The target is a response regulator from Spirosoma, or possibly one domain of it: MIDTPTPWIALLDDDEDDFMFWQYGFDNWAKTISLKWFVSAESFLGEAAKAANRPTAIVLDGVVPTDDQEAWLTTFLGHVCCQNIPVFMLSGQFNQEQQQRFLALGASGYLVKPTSFQELQDIILKVVDKQGPPVASL

The starting design is a 70-residue minibinder: VDLRALRAFYEDPGYQFLVEFRDRLRRAGRRFSRKLQRIVRPSVEGLIRQHGLDLTDGEVEAIVASIVNN

Predicted complex (target, then binder):
């Protein structure tokens, strides 16, 4: 018996419709990776503290009770659970100043919220690939 | 209307993908919200174009409605 923990991605989003949409995408295009949904950053940190493995990536949209994305990004990047874990920021609309601030703070990506299955698929593939520097692989 | 193209549309795995999404929501006790209906429509429109169907906006809306309400 091999006891290897399942890789997981954290979706921090306070909208259950977003979760249903993302979960369906993972079930079709990222079957070997678990999606865990959190409506608050505190519940995410609690799960990360007890999980057998660290998340592969964090996707940060809106959370309750406080949705200050810059503060949570900075918190996650400095937290022991999440050091060197890519954080992808979601926004409802593209905003160049917001993108520049998130990337300067250390976000791994800035993504517009998907509104179609094609857009969702593209984002899921980026997030599961860990969009680190590409390594030429043979 | 081209009946072969229409049959191919309803047999397309992309159409079945949308039906399974609806069924997933139903099993979870959920209905399509307006947000989720807007997500489904681009997939329907893409399939219509892929199969060369020449449908009115009302006919497209009827197809979307048949997925989300059934």
């Amino acid at each position: 018996m091999i006891d290897t923990p399942t890789p997981w991605i954290a979706l921090l989003d306070d909208d259950e419709d977003d979760f249903m949409f993302w979960q369906y995408g993972f079930d079709n295009w990222a079957k070997t990776i678990s999606l865990k949904w959190f409506v608050s950053a505190e519940s995410f940190l609690g799960e990360a503290a007890k999980a057998a493995n660290r998340p592969t990536a964090i996707v940060l949209d809106g959370v309750v009770p406080t949705d200050d994305q810059e503060a949570w990004l900075t918190t996650f990047l400095g937290h022991v659970c999440c050091q060197n874990i890519p954080v992808f920021m979601l926004s409802g609309q593209f905003n160049q100043e917001q993108q520049q601030r998130f990337l300067a703070l250390g976000a791994s990506g800035y993504l517009v919220k998907p509104t179609s299955f094609q857009e969702l698929q593209d984002i899921i593939l980026k997030v599961v690939d860990k969009q680190g520097p590409p390594v030429a692989s043979l | 209307v081209d009946l072969r193209a229409l049959r191919a549309f309803y047999e397309d795995p992309g159409y079945q993908f949308l039906v399974e999404f609806r069924d997933r929501l139903r099993r979870a006790g959920r209905r399509f919200s307006r947000k989720l209906q807007r997500i489904v429509r681009p997939s329907v429109e893409g399939l219509i174009r892929q199969h060369g169907l020449d449908l009115t906006d009302g006919e497209v809306e009827a197809i979307v409605a048949s997925i989300v309400n059934n």

The target site runs from acidic Glu16 and Asp17 through Met20, Phe21 and Tyr24 to Phe117 and the neighbouring Pro114–Ser116 loop. The binder meets it with its second and third helices and the loop between them. All structures and binding changes here come from computation, not measurement. Each mutant is compared with the working design, the best so far, which at first is the starting design.

What verdict would you give leucine 25 to tyrosine with isoleucine 39 to threonine?

Unfavourable; predicted binding goes down. Tyr25 trades packing on the target's Met20 for packing and a hydrogen bond with Asp17. Ile39 touches the target's Phe21, Thr115 and Phe117, whereas the smaller, polar threonine keeps only Phe21, and the pose shifts. Lost hydrophobic contact may be the cost, though the swaps cannot be separated.

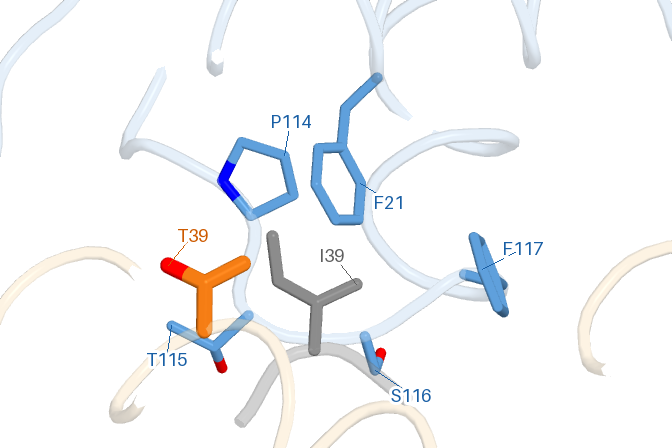
Isoleucine 39 to threonine near the target's Phe21, Thr115 and Phe117, with the old side chain gray, the new one orange and target residues blue. Each close-up shows one of several predicted models, with close polar atoms joined by dashes; the description keeps to bonds found in a majority of the models.

Is arginine 24 to tyrosine with alanine 28 to isoleucine an improvement or a regression?

A large predicted regression, with no reliable placement on the target. Arg24 lies against the target's Tyr24 and forms a salt bridge with Asp27, which uncharged tyrosine cannot do. Ala28 only grazes the target's Met20, and isoleucine may crowd it. Either swap could be responsible.

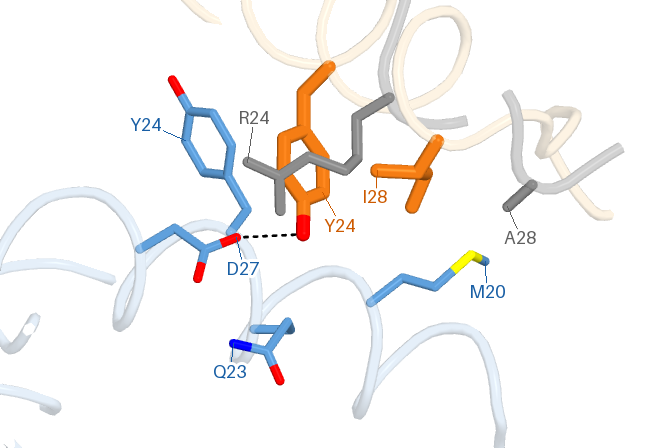
Arginine 24 to tyrosine and alanine 28 to isoleucine, with the target's Met20, Tyr24 and Asp27.

Is it true, as my colleague thinks, that phenylalanine 21 to tyrosine weakens predicted binding?

Yes, and greatly. The binder's Phe21 nestles among the target's Phe21, Tyr24 and Phe117, with a backbone hydrogen bond to Tyr24. Tyrosine adds just a hydroxyl, yet the complex becomes uncertain. This aromatic cluster may have no room or partner for a polar tip.

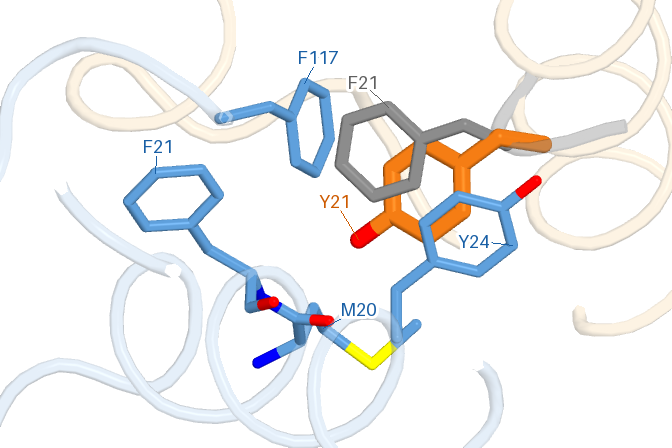
Phenylalanine 21 to tyrosine, overlaid on the earlier pose beside the target's Phe21, Tyr24 and Phe117.

How would you judge phenylalanine 21 to threonine with leucine 36 to histidine?

Very unfavourable; modelled binding drops steeply, and no convincing pose emerges. Threonine is probably too small and polar to replace a ring in the aromatic cluster. Histidine also alters the side chain resting on the target's Asp17, so the blame cannot be assigned.

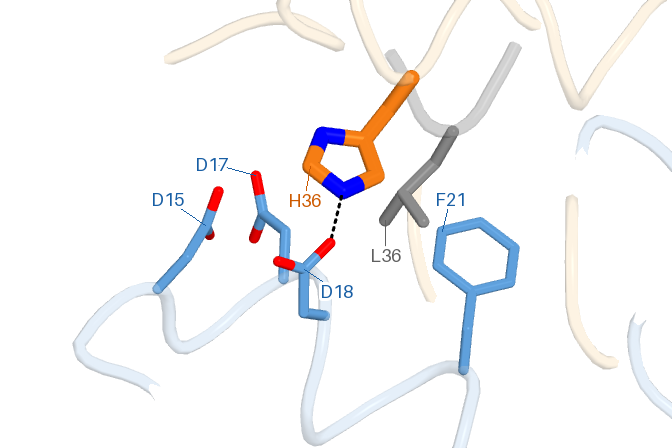
Leucine 36 to histidine near the target's Asp15, Asp17 and Asp18.

Is phenylalanine 21 to methionine with arginine 30 to valine a step forward or back?

A long step back in predicted binding, with the docking left unresolved. Methionine is hydrophobic but has no flat ring. From the binder's loop, Arg30 packs against the target's Glu16 and Met20 and forms salt bridges with Glu16 and Asp17. Valine has neither that reach nor that charge.

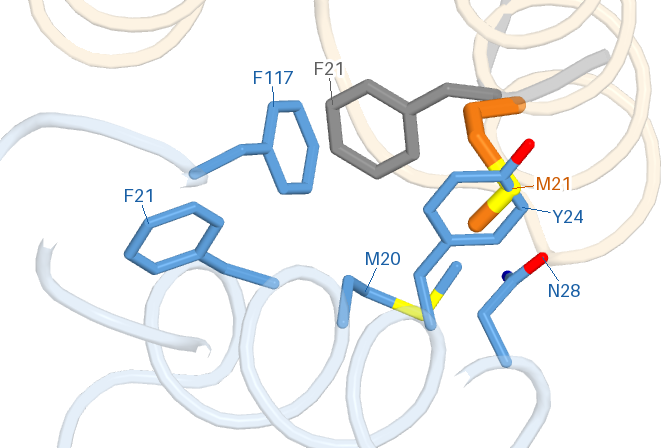
Phenylalanine 21 to methionine, placed on the earlier pose near the target's Phe21, Tyr24 and Phe117.

My colleague expects poorer binding from phenylalanine 21 to leucine with lysine 35 to arginine. Do you agree?

Yes, it is predicted to be far poorer, and the mutant finds no dependable pose. Lys35 forms salt bridges with the target's Asp15 and Asp18, and arginine preserves the necessary charge. Leucine removes the aromatic ring, making it the likelier culprit, though this pair cannot prove it.

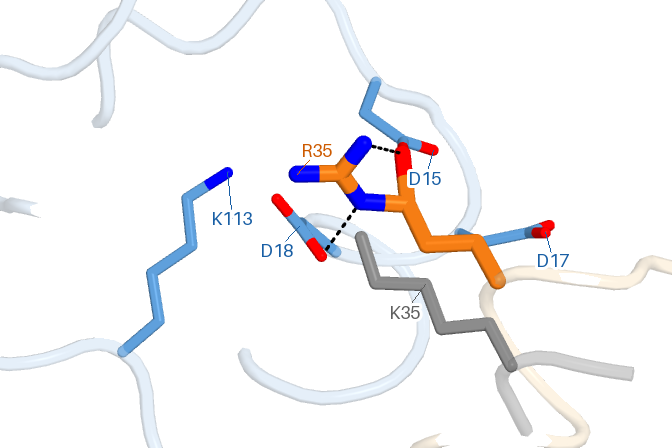
Lysine 35 to arginine beside the target's Asp15, Asp17 and Asp18.

What is your verdict on valine 68 to isoleucine?

Strongly unfavourable for predicted binding. Neither residue, in the binder's fourth helix, makes lasting contact with the target. Elsewhere, the binder's Phe17 and Phe21 lose backbone hydrogen bonds to the target's Tyr24, and Lys35 loses its salt bridge to Asp15, while other contacts form. The contacts do not explain how a distant methyl group does this.

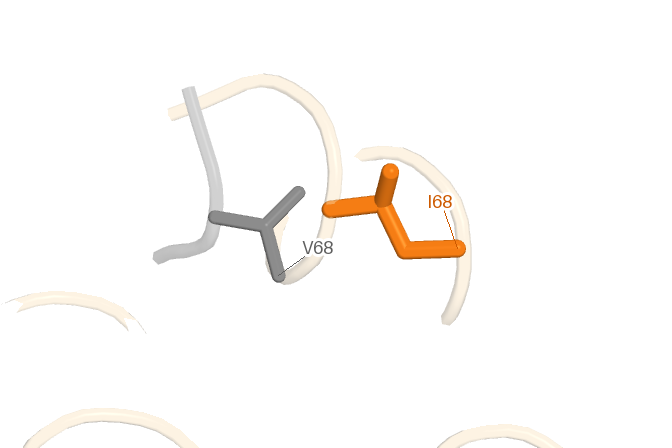
Valine 68 to isoleucine, with no target residue near enough to draw.

Does glutamate 20 to leucine with phenylalanine 21 to tyrosine improve on the working design or fall behind?

It falls far behind in the prediction, with no trustworthy pose. Glu20 rests against the target's Tyr24, where leucine might seem a reasonable fit. But tyrosine at binder position 21 already unsettles the complex alone, so we learn only that leucine does not rescue it.

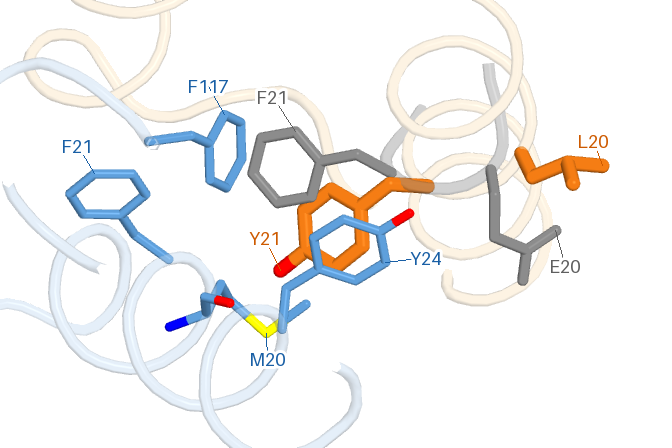
Glutamate 20 to leucine and phenylalanine 21 to tyrosine, overlaid on the earlier pose with the target's Phe21, Tyr24 and Phe117.

Is my colleague right that phenylalanine 21 to isoleucine lowers predicted binding?

Yes, sharply, and the binder's placement becomes doubtful. Isoleucine is hydrophobic, but short and branched near the backbone. It probably cannot span the target's three aromatic rings as phenylalanine does.

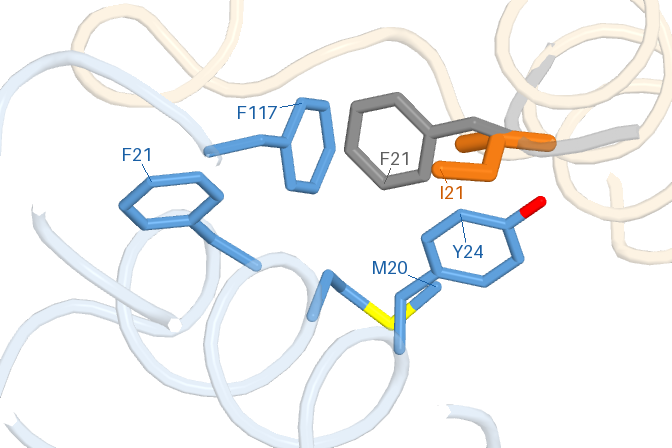
Isoleucine replacing phenylalanine 21, set on the earlier pose among the target's Phe21, Tyr24 and Phe117.

How would you rate phenylalanine 21 to methionine on its own?

Very unfavourable; computed binding plunges, again without a credible pose. This swap therefore does serious harm even with the binder's Arg30 intact. Since flexible methionine, branched isoleucine and aromatic tyrosine each fail alone, the site seems to require both phenylalanine's flat shape and its nonpolar edge.

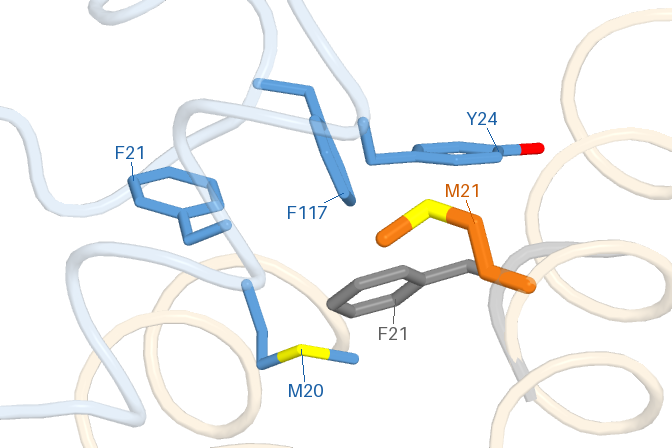
Methionine replacing phenylalanine 21, set on the earlier pose with the target's Met20, Phe21, Tyr24 and Phe117.

Is leucine 18 to phenylalanine with serine 33 to methionine a gain or a loss?

A large predicted loss, leaving the arrangement of the complex uncertain. Leu18 sits against the target's Phe117, where a ring may be too bulky. Ser33, in the binder's loop, hydrogen-bonds to the target's Asp17, and methionine lacks its hydroxyl. Either or both could matter.

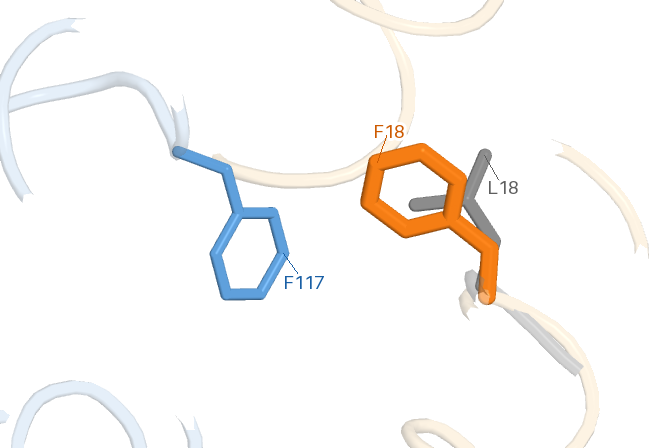
Leucine 18 to phenylalanine, overlaid on the earlier pose next to the target's Phe117.

My colleague thinks glutamate 20 to arginine with lysine 35 to arginine binds less well. What is your opinion?

The prediction agrees by a wide margin and offers no firm pose. The first swap reverses a charge beside the target's Tyr24, and the second reshapes the charged group facing Asp15 and Asp18. An acidic target evidently does not guarantee that arginine helps, although neither swap is tested alone.

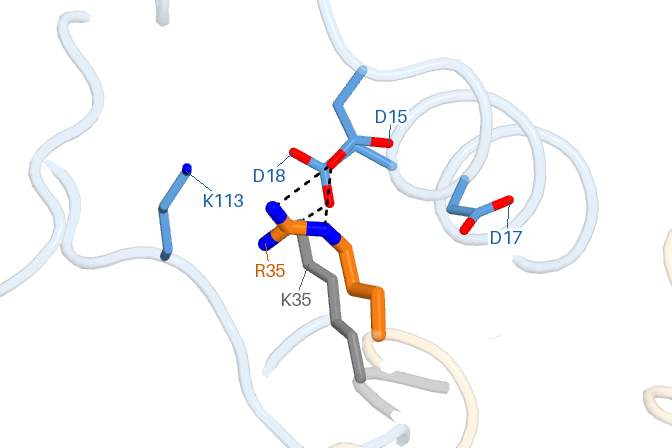
Lysine 35 to arginine among the target's Asp15, Asp17, Asp18 and Lys113.

What verdict does lysine 35 to alanine with leucine 36 to phenylalanine earn?

Strongly unfavourable; expected binding falls, and no clear pose survives. Alanine cannot make Lys35's salt bridges to the target's Asp15 and Asp18, while phenylalanine brings a larger nonpolar group to Asp17. Both seem poorly matched to this acidic patch.

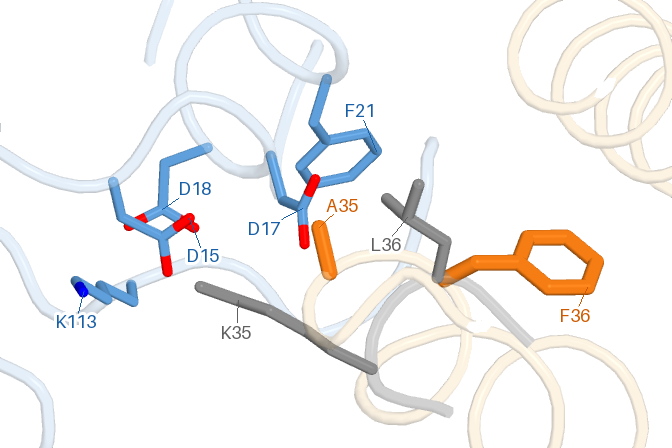
Lysine 35 to alanine and leucine 36 to phenylalanine, near the target's Asp15, Asp17 and Asp18.

Is serine 43 to phenylalanine an improvement or a regression?

An improvement in predicted binding, and it becomes the working design. Ser43, in the third helix, scarcely reaches the target's Phe117. The new ring lies against the target's Phe21, Pro114, Thr115, Ser116 and Phe117, apparently covering surface that serine leaves unused.

The pose also shifts. The binder's Phe17 leaves the target's Asn28 and Trp29 for Met20 and Phe21, and its backbone hydrogen bond to Tyr24 passes to the binder's Gly14. The first mutant shows these same changes, so they are unlikely to explain the gain alone.

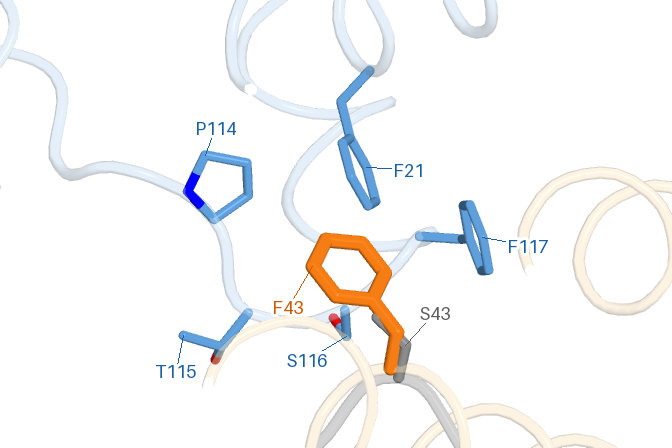
Serine 43 to phenylalanine by the target's Phe21 and Pro114–Phe117, with the old binder overlaid on the new pose.

Does glycine 14 to aspartate with phenylalanine 32 to methionine bind more poorly, as my colleague suspects?

No, it is predicted to bind more strongly, and both swaps join the working design. Asp14 keeps glycine's backbone hydrogen bond to the target's Tyr24, adds another hydrogen bond to it and touches Phe117. The binder's Pro13 also gains a backbone hydrogen bond to Tyr24, though Lys35 loses salt bridges to the target's Asp15 and Asp17. Binder position 32 makes no persistent contact either way, so aspartate is the more plausible cause, but it is not isolated.

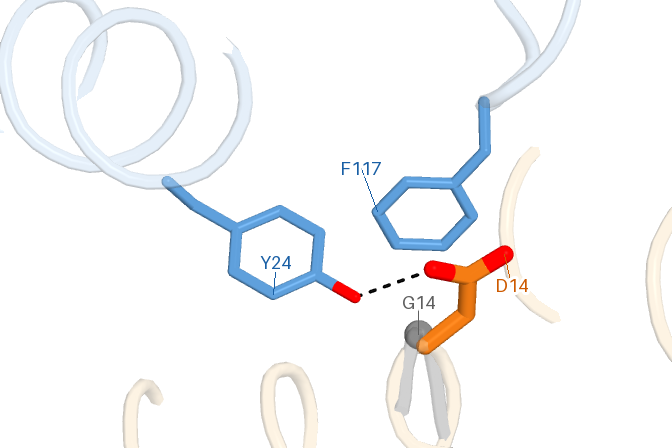
Glycine 14 to aspartate beside the target's Tyr24 and Phe117.

How would you judge leucine 25 to tyrosine with valine 44 to leucine?

Very unfavourable for modelled binding. Leu25 now only brushes the target's Asp17, whereas tyrosine hydrogen-bonds to it and packs against both it and Met20. Binder position 44 has no regular target contact before or after. The pose moves, and the binder's Leu36 leaves Asp17 while salt bridges form elsewhere. These contacts do not account for the drop, but both mutants containing Tyr25 gain a hydrogen bond and still fare worse.

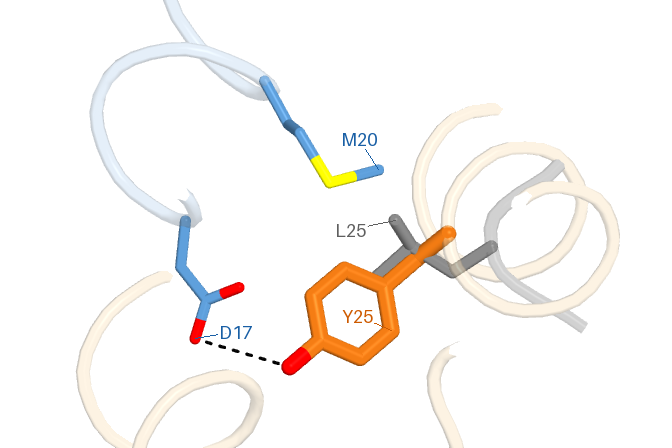
Leucine 25 to tyrosine near the target's Asp17 and Met20, with the old binder overlaid on the new pose.

Is leucine 36 to lysine an advance or a setback?

Neither; predicted binding is on par, and the working design keeps leucine. Lysine still rests on the target's Asp17 and adds a salt bridge to Asp15, while the binder's Leu47 comes into contact with the target's Phe117. The new charge pair may earn little more than it costs to pull away from water.

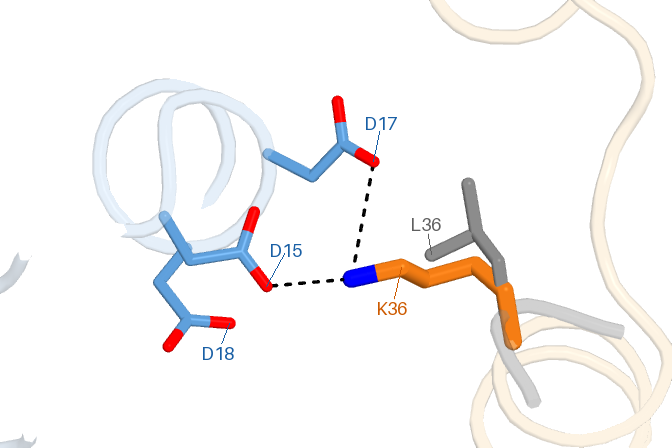
Leucine 36 to lysine with the target's Asp15, Asp17 and Asp18.

Is my colleague right to expect weaker binding from proline 42 to alanine?

Yes, the prediction is much weaker. Both residues touch the target's Thr115, but the pose changes, and the binder's Pro13 and Asp14 lose their hydrogen bonds to the target's Tyr24. The binder's Phe17 returns to the target's Asn28 and Trp29. Proline may shape the third helix in a way that sustains the working design's pose.

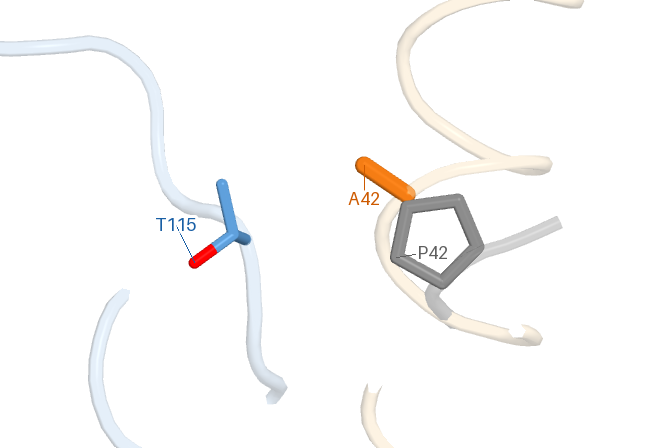
Proline 42 to alanine next to the target's Thr115.

The best design overall carries serine 43 to phenylalanine, glycine 14 to aspartate and phenylalanine 32 to methionine. It has a confidently modelled interface and is predicted to bind better than the start: VDLRALRAFYEDPDYQFLVEFRDRLRRAGRRMSRKLQRIVRPFVEGLIRQHGLDLTDGEVEAIVASIVNN

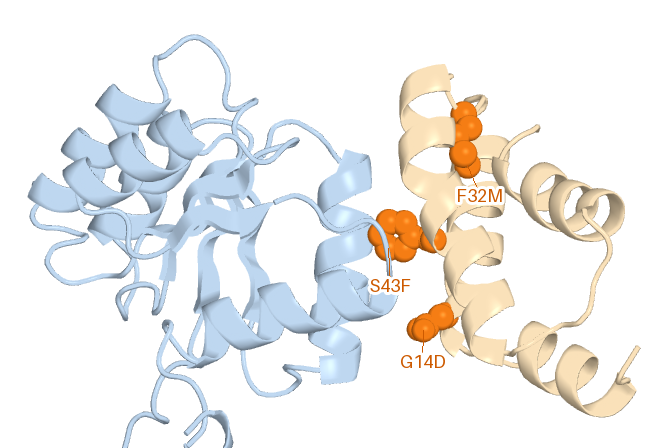
The final complex, with the target pale blue, the binder pale orange and side chains that differ from the start as orange spheres.

What, then, does this target want from a binder?

The predictions favour a hydrophobic centre, with the binder's Phe17, Leu18, Phe21 and Phe43 covering the target's Met20, Phe21, Tyr24, Phe117 and Pro114–Ser116 loop. Position 43 benefits from a large aromatic ring, and position 21 tolerates none of the replacements tried in the starting design.

Around that centre, they favour hydrogen bonds from the binder's Pro13 and Asp14 to the target's Tyr24, and positive charges from Arg24 and Arg30 for the target's Glu16 and Asp17. Binder position 36 accepts leucine or lysine, while position 42 prefers proline to alanine.

They argue against replacing the binder's Phe21, Pro42 or even the remote Val68 with the residues tried here and, less conclusively, against tyrosine at 25. An extra hydrogen bond or salt bridge does not by itself ensure better predicted binding.